# Refining a minibinder against a DUF4232 protein

The target is a DUF4232 domain-containing protein from Streptomycetaceae.

Target sequence: MGLRAAAVYVTNCGTSPRKVSGYPLTHVLDEDLNRVEVTVHQGSSITTGIDDPAPTTVELAPGQRATATLVWRNTVTDATVVATTGAFVEITPAKGAPPQLTPMMVDLGNTGKLDVTAWRRSAD

Starting minibinder: MPAFRRRLRLTLTDPGGDRVDATYTENPEAPPASDFRISTLLFSGSDDAVIALLRRFPRSFRELERLLASGAFDEEEI

Predicted structure:
């Protein structure tokens, strides 16, 4: 089946409350930091087995975290579409915040699709 | 190459005994441009095992911290 997934955490490392809302702004980049062509879908359409909450605003006190999930499949189904692999995920945690890159092999096959879930609090 | 504060390779077992490989990556301290730090936990394994762990770890970061403190991982740079 080729299911791939990652949990993404955002931590408030500052000294005052911060908010994250909706879905993390997400891009996939190759080894040269160019954007990989991929449809980033809001919500989990690839699997029904994970938490897929409605978008909301999460207030994070210093040290608190929110989490979101990235889901994709590494499959090749359309012989006319070239397979793609990303080397990084770029996450913008909140509007106006600088994006952050994290190294991650994103082996999309030729599906061209990555699902992202909305931020939710990561409970302790 | 972007820097990272920690990158750790973990071998996890779901409740059914299936092995899942995971990679934890923590970006460096969030210096003055942003108070936010991104970290990720990438799973590779069978579909069912990945789903089971996605229900467990994102909900409670404390369980991940406990595993990281136990030393049951290989530290990896790159």
């Amino acid at each position: 089946m080729g299911l791939r997934a990652a949990a993404v955490y955002v931590t408030n490392c500052g000294t005052s409350p911060r908010k994250v809302s909706g879905y993390p702004l997400t891009h996939v980049l190759d080894e040269d930091l160019n954007r990989v062509e991929v449809t980033v879908h809001q919500g989990s359409s690839i699997t029904t087995g994970i938490d897929d909450p409605a978008p909301t605003t999460v207030e994070l006190a210093p040290g608190q975290r929110a989490t979101a999930t990235l889901v994709w499949r590494n499959t090749v189904t359309d012989a006319t579409v070239v397979a793609t692999t990303g080397a990084f995920v770029e996450i913008t945690p909140a509007k106006g915040a600088p994006p952050q890159l994290t190294p991650m092999m994103v082996d999309l096959g030729n599906t061209g699709k990555l699902d992202v879930t909305a931020w939710r609090r990561s409970a302790d | 190459m972007p820097a990272f504060r920690r990158r750790l390779r973990l071998t996890l077992t779901d409740p059914g005994g299936d092995r899942v490989d995971a990679t934890y990556t923590e970006n460096p301290e969030a210096p003055p441009a942003s108070d936010f730090r991104i970290s990720t936990l990438l799973f590779s394994g069978s579909d069912d095992a990945v789903i089971a762990l996605l229900r467990r770890f994102p909900r409670s970061f404390r369980e991940l911290e406990r595993l990281l403190a136990s030393g049951a991982f290989d530290e990896e740079e790159i």

Every structure and effect on binding described here is a computed prediction, not a measurement.

## Helix 2 and strand 3

The first candidate changes F to P at position 61, in the binder's helix 2, where the ring rests against target Y9 and R65. This is predicted to be tolerated, and the starting design remains the incumbent, the best so far. Proline leaves Y9 but touches target R65 and S122, so an aromatic ring seems optional here.

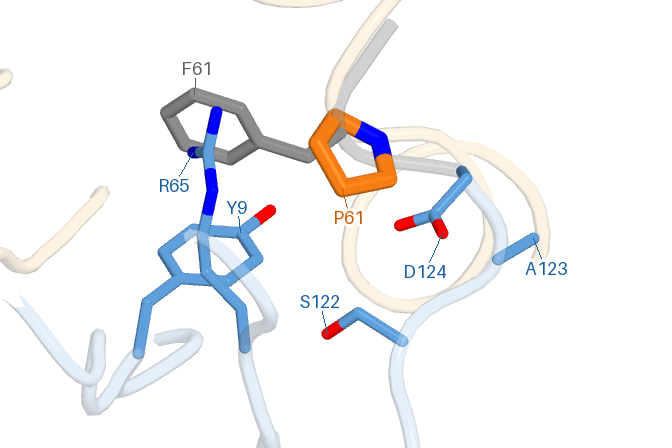
F to P at position 61 near target Y9, R65 and S122, with the old side chain gray, the new one orange and target residues blue. Only one of the repeated predictions is pictured each time, with dashes for its possible hydrogen bonds; some don't hold up in repeat predictions, and the text doesn't count them.

Next door, R to K at position 62 replaces an arginine lying against target D124. Predicted binding is about the same, so the incumbent stays. Lysine keeps both the contact and the positive charge.

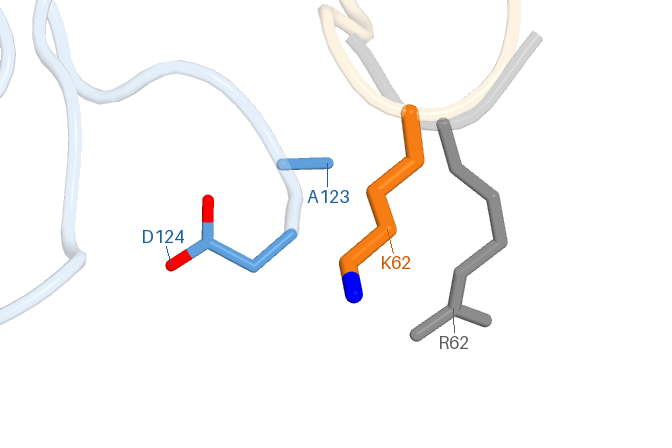
R to K at position 62, with target A123 and D124.

F to R at position 36 alters a strand 3 residue nestled among target V10, R18, V20, P93, A94 and A97. The change is predicted to be tolerated but is not kept. Arginine loses V20 and A97 and brings a like charge near R18, yet it hydrogen-bonds to the backbone of target K19. That bond and the remaining packing may offset the costs.

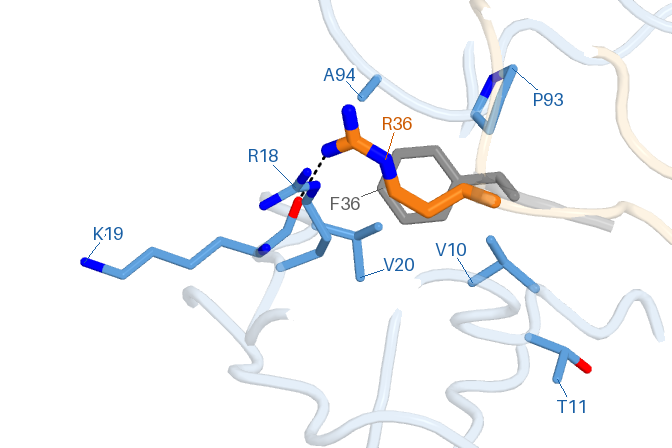
F to R at position 36, with target V10, R18, K19, V20, P93 and A94.

Farther along the strand, L to D at position 42 removes a leucine touching target A6, W72 and M104. The prediction hardly moves, and leucine stays. Aspartate still meets A6 and M104, suggesting that contact with W72 is dispensable.

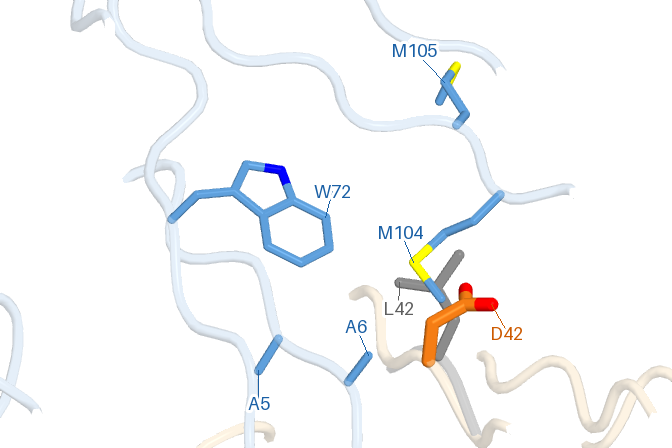
L to D at position 42, with target A6, W72 and M104.

One candidate combines S to L at position 34 with S to Y at position 39. Binder S34 sits in a loop against target P98, while S39 pairs its backbone with target Y9. Together the changes are predicted to impair binding, and both are dropped. The leucine touches target Q100 instead, the tyrosine adds nothing to the backbone bond, and binder F36 loses target A97. Extra bulk may disturb this region, but neither change can be blamed separately.

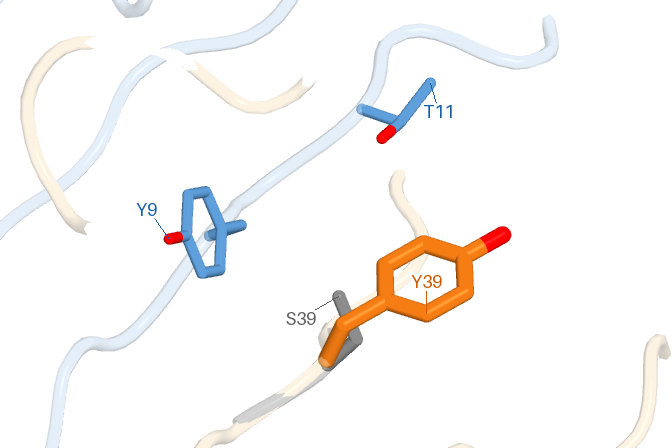
S to Y at position 39, with target Y9 and T11.

## Charged side chains at the interface

In helix 1, binder R59 forms a salt bridge with target D51 and a backbone hydrogen bond with A123. Changing R to L at position 59 is predicted to be neutral, leaving the incumbent in place. Both interactions give way to packing against target R120, which may compensate.

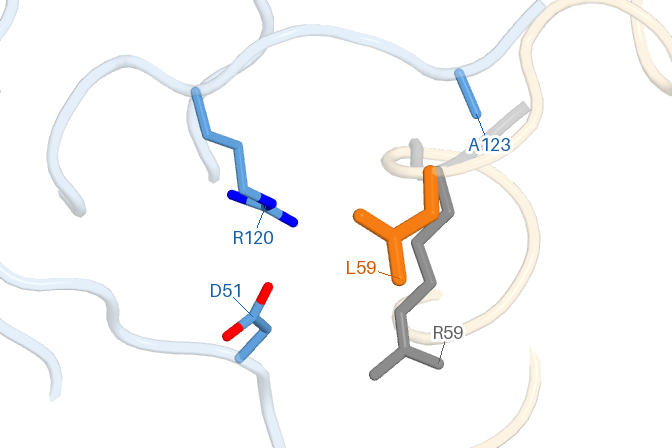
R to L at position 59, with target D51, R120 and A123.

D to K at position 47 reverses the charge of a residue that touches target M1 and L3, hydrogen-bonds to the L3 backbone and forms a salt bridge with R73. This is predicted to be tolerated, though it is not adopted. Lysine retains only the packing on L3 and puts a positive charge near R73. The contacts do not explain why this costs so little.

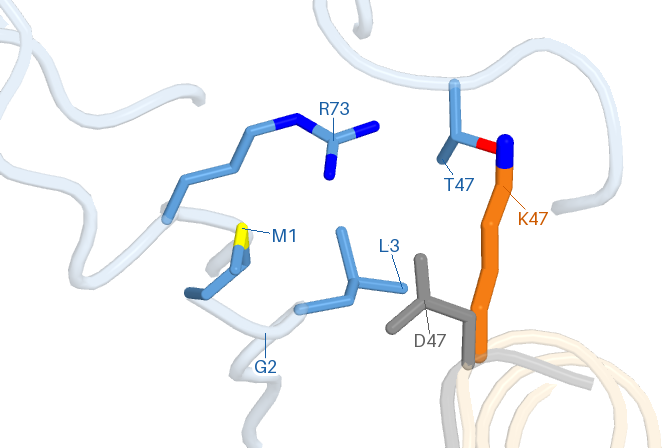
D to K at position 47, with target M1, L3 and R73.

R to L at position 62 takes away the charge beside target D124. With predicted binding essentially unchanged, arginine remains. Leucine makes no lasting contact with the target, so this position, which also accepts lysine, probably contributes little.

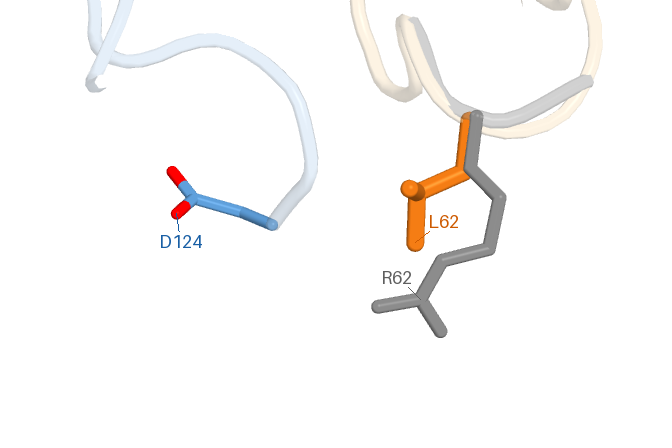
R to L at position 62, with target D124.

Binder R37, in strand 3, pairs its backbone with target T11 and leans on C13. R to Q at position 37 is also predicted to be tolerated, without displacing the incumbent. Glutamine gives up C13 but preserves the backbone bond, likely the more important interaction.

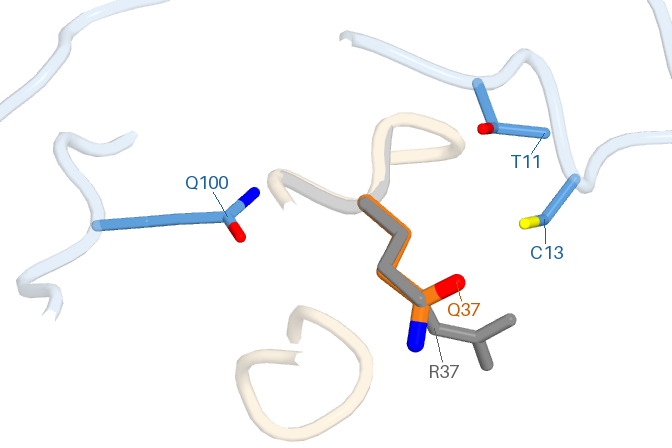
R to Q at position 37, with target T11, C13 and Q100.

## Around target A7, Y9 and R65

L to S at position 41 shrinks a strand 3 residue whose backbone pairs with target A7. The predicted effect is negligible, and leucine is retained. Serine keeps the pairing and both touches and hydrogen-bonds to target Y9. Elsewhere, binder Y24 and F43 gain packing while F36 and I51 lose some, so the differences may cancel.

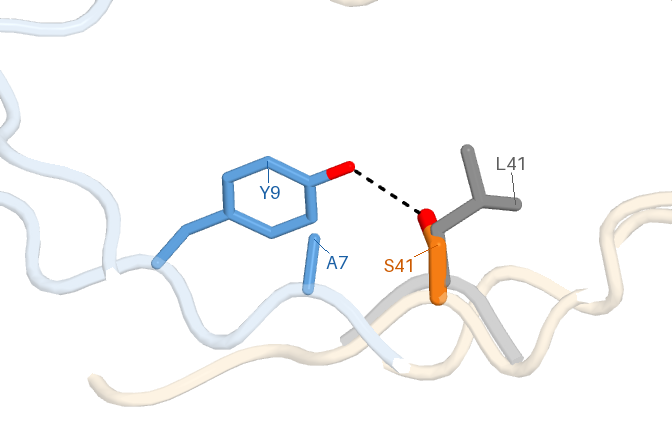
L to S at position 41, with target A7 and Y9.

Another candidate joins M to L at position 1 with E to D at position 65. The binder's methionine only grazes target F88, and its glutamate, in helix 2, forms a salt bridge with target R65. The pair is predicted to be advantageous and becomes the incumbent. Leucine finds no consistent partner, aspartate keeps the bridge, and binder F61 gains packing against target A66, T67 and S122. A shorter acid might draw the helix closer, although the credit cannot be divided between the changes.

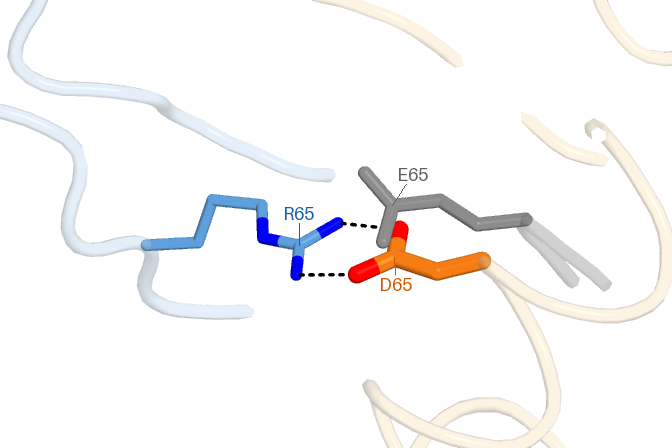
E to D at position 65, with target R65.

On this background comes L to K at position 41, again at the backbone pairing with target A7. It is predicted to be severely damaging and is rejected. The pairing survives and lysine touches target Y9, but despite some new contacts elsewhere, binder L42 loses target M104 and F61 loses A66 and T67. Since serine is tolerated, the likely trouble is length or charge rather than polarity itself.

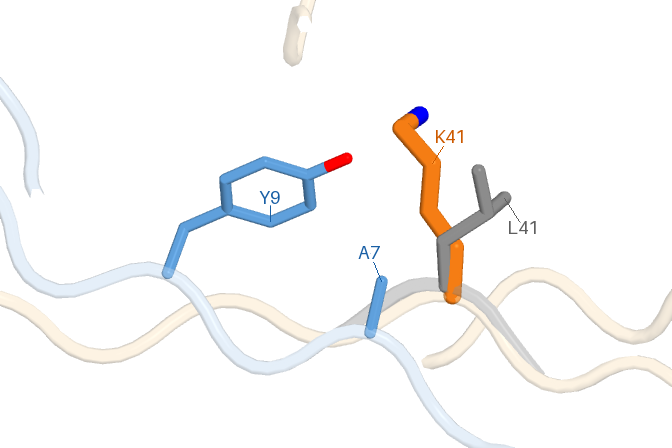
L to K at position 41, with target A7 and Y9.

F to L at position 61 replaces a ring that now touches target Y9, R65, A66, T67 and S122. The candidate is predicted to bind about as well as the incumbent, which stays. Leucine holds Y9, R65 and S122, while binder R59 and S60 lose hydrogen bonds to the target's C-terminal end. As with proline, a smaller nonpolar residue seems sufficient.

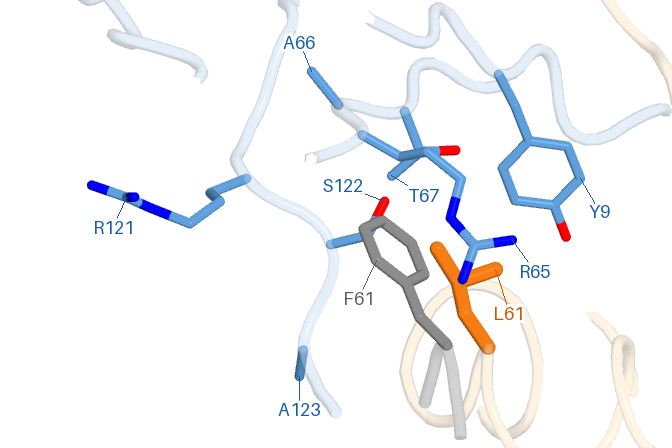
F to L at position 61, with target Y9, R65, A66, T67 and S122.

In helix 1, binder P58 only brushes target A7, Y9, T67, T69, R120 and S122. P to A at position 58 is predicted to improve binding and is carried forward. Alanine's own contacts are just as faint, but binder S44, V50 and L54 gain packing on target R4, A5 and A6, respectively, while L42 loses M104. Alanine suits a helix better than proline and may let its neighbours settle against the target.

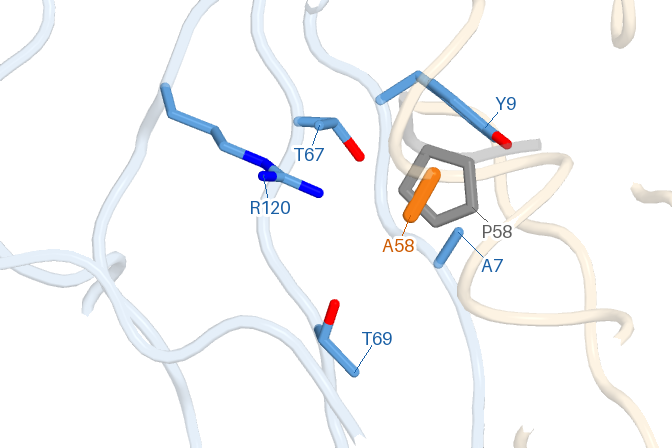
P to A at position 58, with target A7, Y9, T67, T69 and R120.

## Strands 1 and 3 and the loop between the helices

F to W at position 43 enlarges a strand 3 residue that meets the target through a backbone bond with A5. The change is predicted to be damaging and is discarded. Tryptophan keeps the bond and reaches target A6 and A7, but binder L54 loses A5 and A6, and S44 loses R4. The larger ring may gain its contacts by crowding its neighbours.

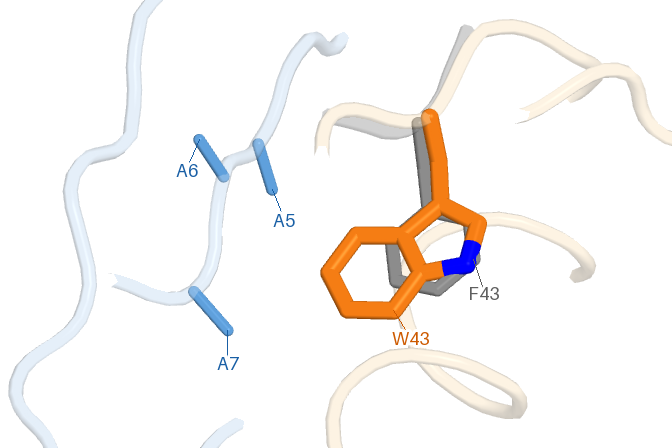
F to W at position 43, with target A5, A6 and A7.

R to Y at position 5 alters a strand 1 residue with no persistent target contact. It is predicted to be advantageous, giving a new incumbent. Tyrosine lies against target L101 and P103 and hydrogen-bonds to the L101 backbone. Binder L1 also reaches L101, and binder R7 bonds to the P103 backbone. A ring bearing a hydroxyl plausibly suits this patch of nonpolar side chains and accessible backbone.

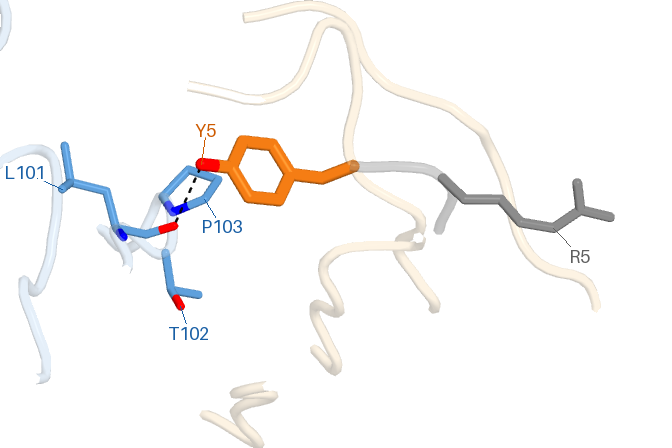
R to Y at position 5, with target L101, T102 and P103.

F to H at position 43 puts a smaller, more polar ring at the backbone pairing with target A5. This is predicted to impair binding greatly, so phenylalanine stays. The pairing persists, but binder I51 loses target I50, L1 loses L33, and R7 loses its bond to P103. With tryptophan also faring poorly, phenylalanine's size and nonpolar character may support the binder's own packing, though the contacts cannot establish this.

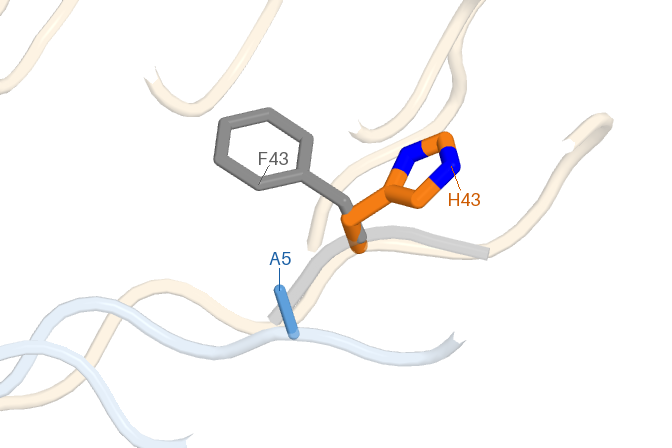
F to H at position 43, with target A5.

Between the helices, binder S60 hydrogen-bonds to target D124. S to D at position 60 is predicted to be tolerated and leaves the incumbent standing. Aspartate touches target A123 instead, while backbone bonds to S122 and A123 are reshuffled among binder A58, R59 and F61. This end of the target appears to accept several arrangements.

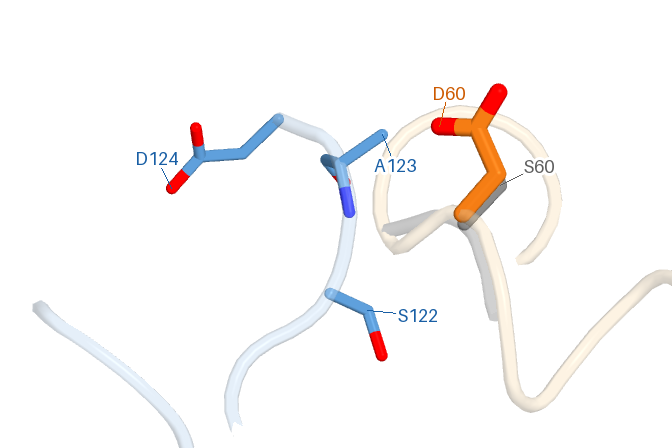
S to D at position 60, with target S122, A123 and D124.

F to H at position 43 is then combined with F to P at position 61, altering both the residue paired with target A5 and the ring lying on target Y9, R65, A66, T67 and S122. The predicted damage is large, and neither change is kept. The binder shifts on the target: histidine touches A5 without the backbone bond, proline has no stable contact, and binder Y5 leaves target L101 and P103. Histidine is very damaging alone and may account for much of this, while proline's earlier tolerance comes from a different background.

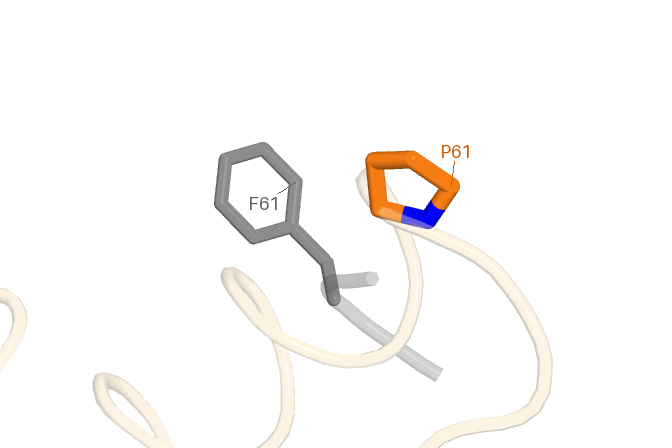
F to P at position 61, with the incumbent overlaid on the candidate's pose and no target residue near enough to draw.

## The interface as a whole

The best design carries M to L at position 1, R to Y at position 5, P to A at position 58 and E to D at position 65. It is predicted to bind far better than the start, with a confidently modelled interface.

Final sequence: LPAFYRRLRLTLTDPGGDRVDATYTENPEAPPASDFRISTLLFSGSDDAVIALLRRFARSFRELDRLLASGAFDEEEI

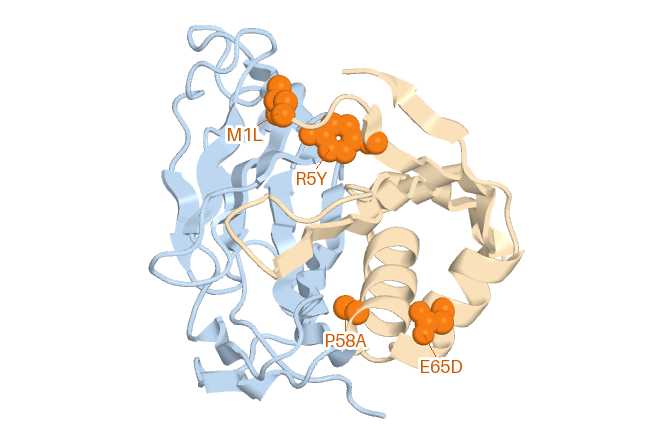
The final complex, with the target pale blue, the binder pale orange and side chains that differ from the start as orange spheres.

The predictions favor a binder whose strand 3 pairs with the target backbone at A5, A7, Y9 and T11. In the best design, binder F36, I38, T40 and L42 pack alongside this pairing, although positions 36 and 42 each accept a charged replacement. Helix 1 adds nonpolar contacts, with V50, I51 and L54 covering target L3, A5 and I50.

Around this core, the predictions favor tyrosine at binder position 5 against target L101 and P103, alanine over proline at 58, and phenylalanine at 43. Position 61 works with phenylalanine or leucine against target Y9 and R65. Aspartate at 65, bridging to target R65, is favored together with leucine at 1. The charges at 37, 47, 59 and 62 each appear dispensable.

The changes to avoid, by these predictions, are lysine at 41, histidine or tryptophan at 43, and leucine at 34 combined with tyrosine at 39. An added contact is no guarantee of progress, so a new side chain is best judged along with what its neighbours gain or lose.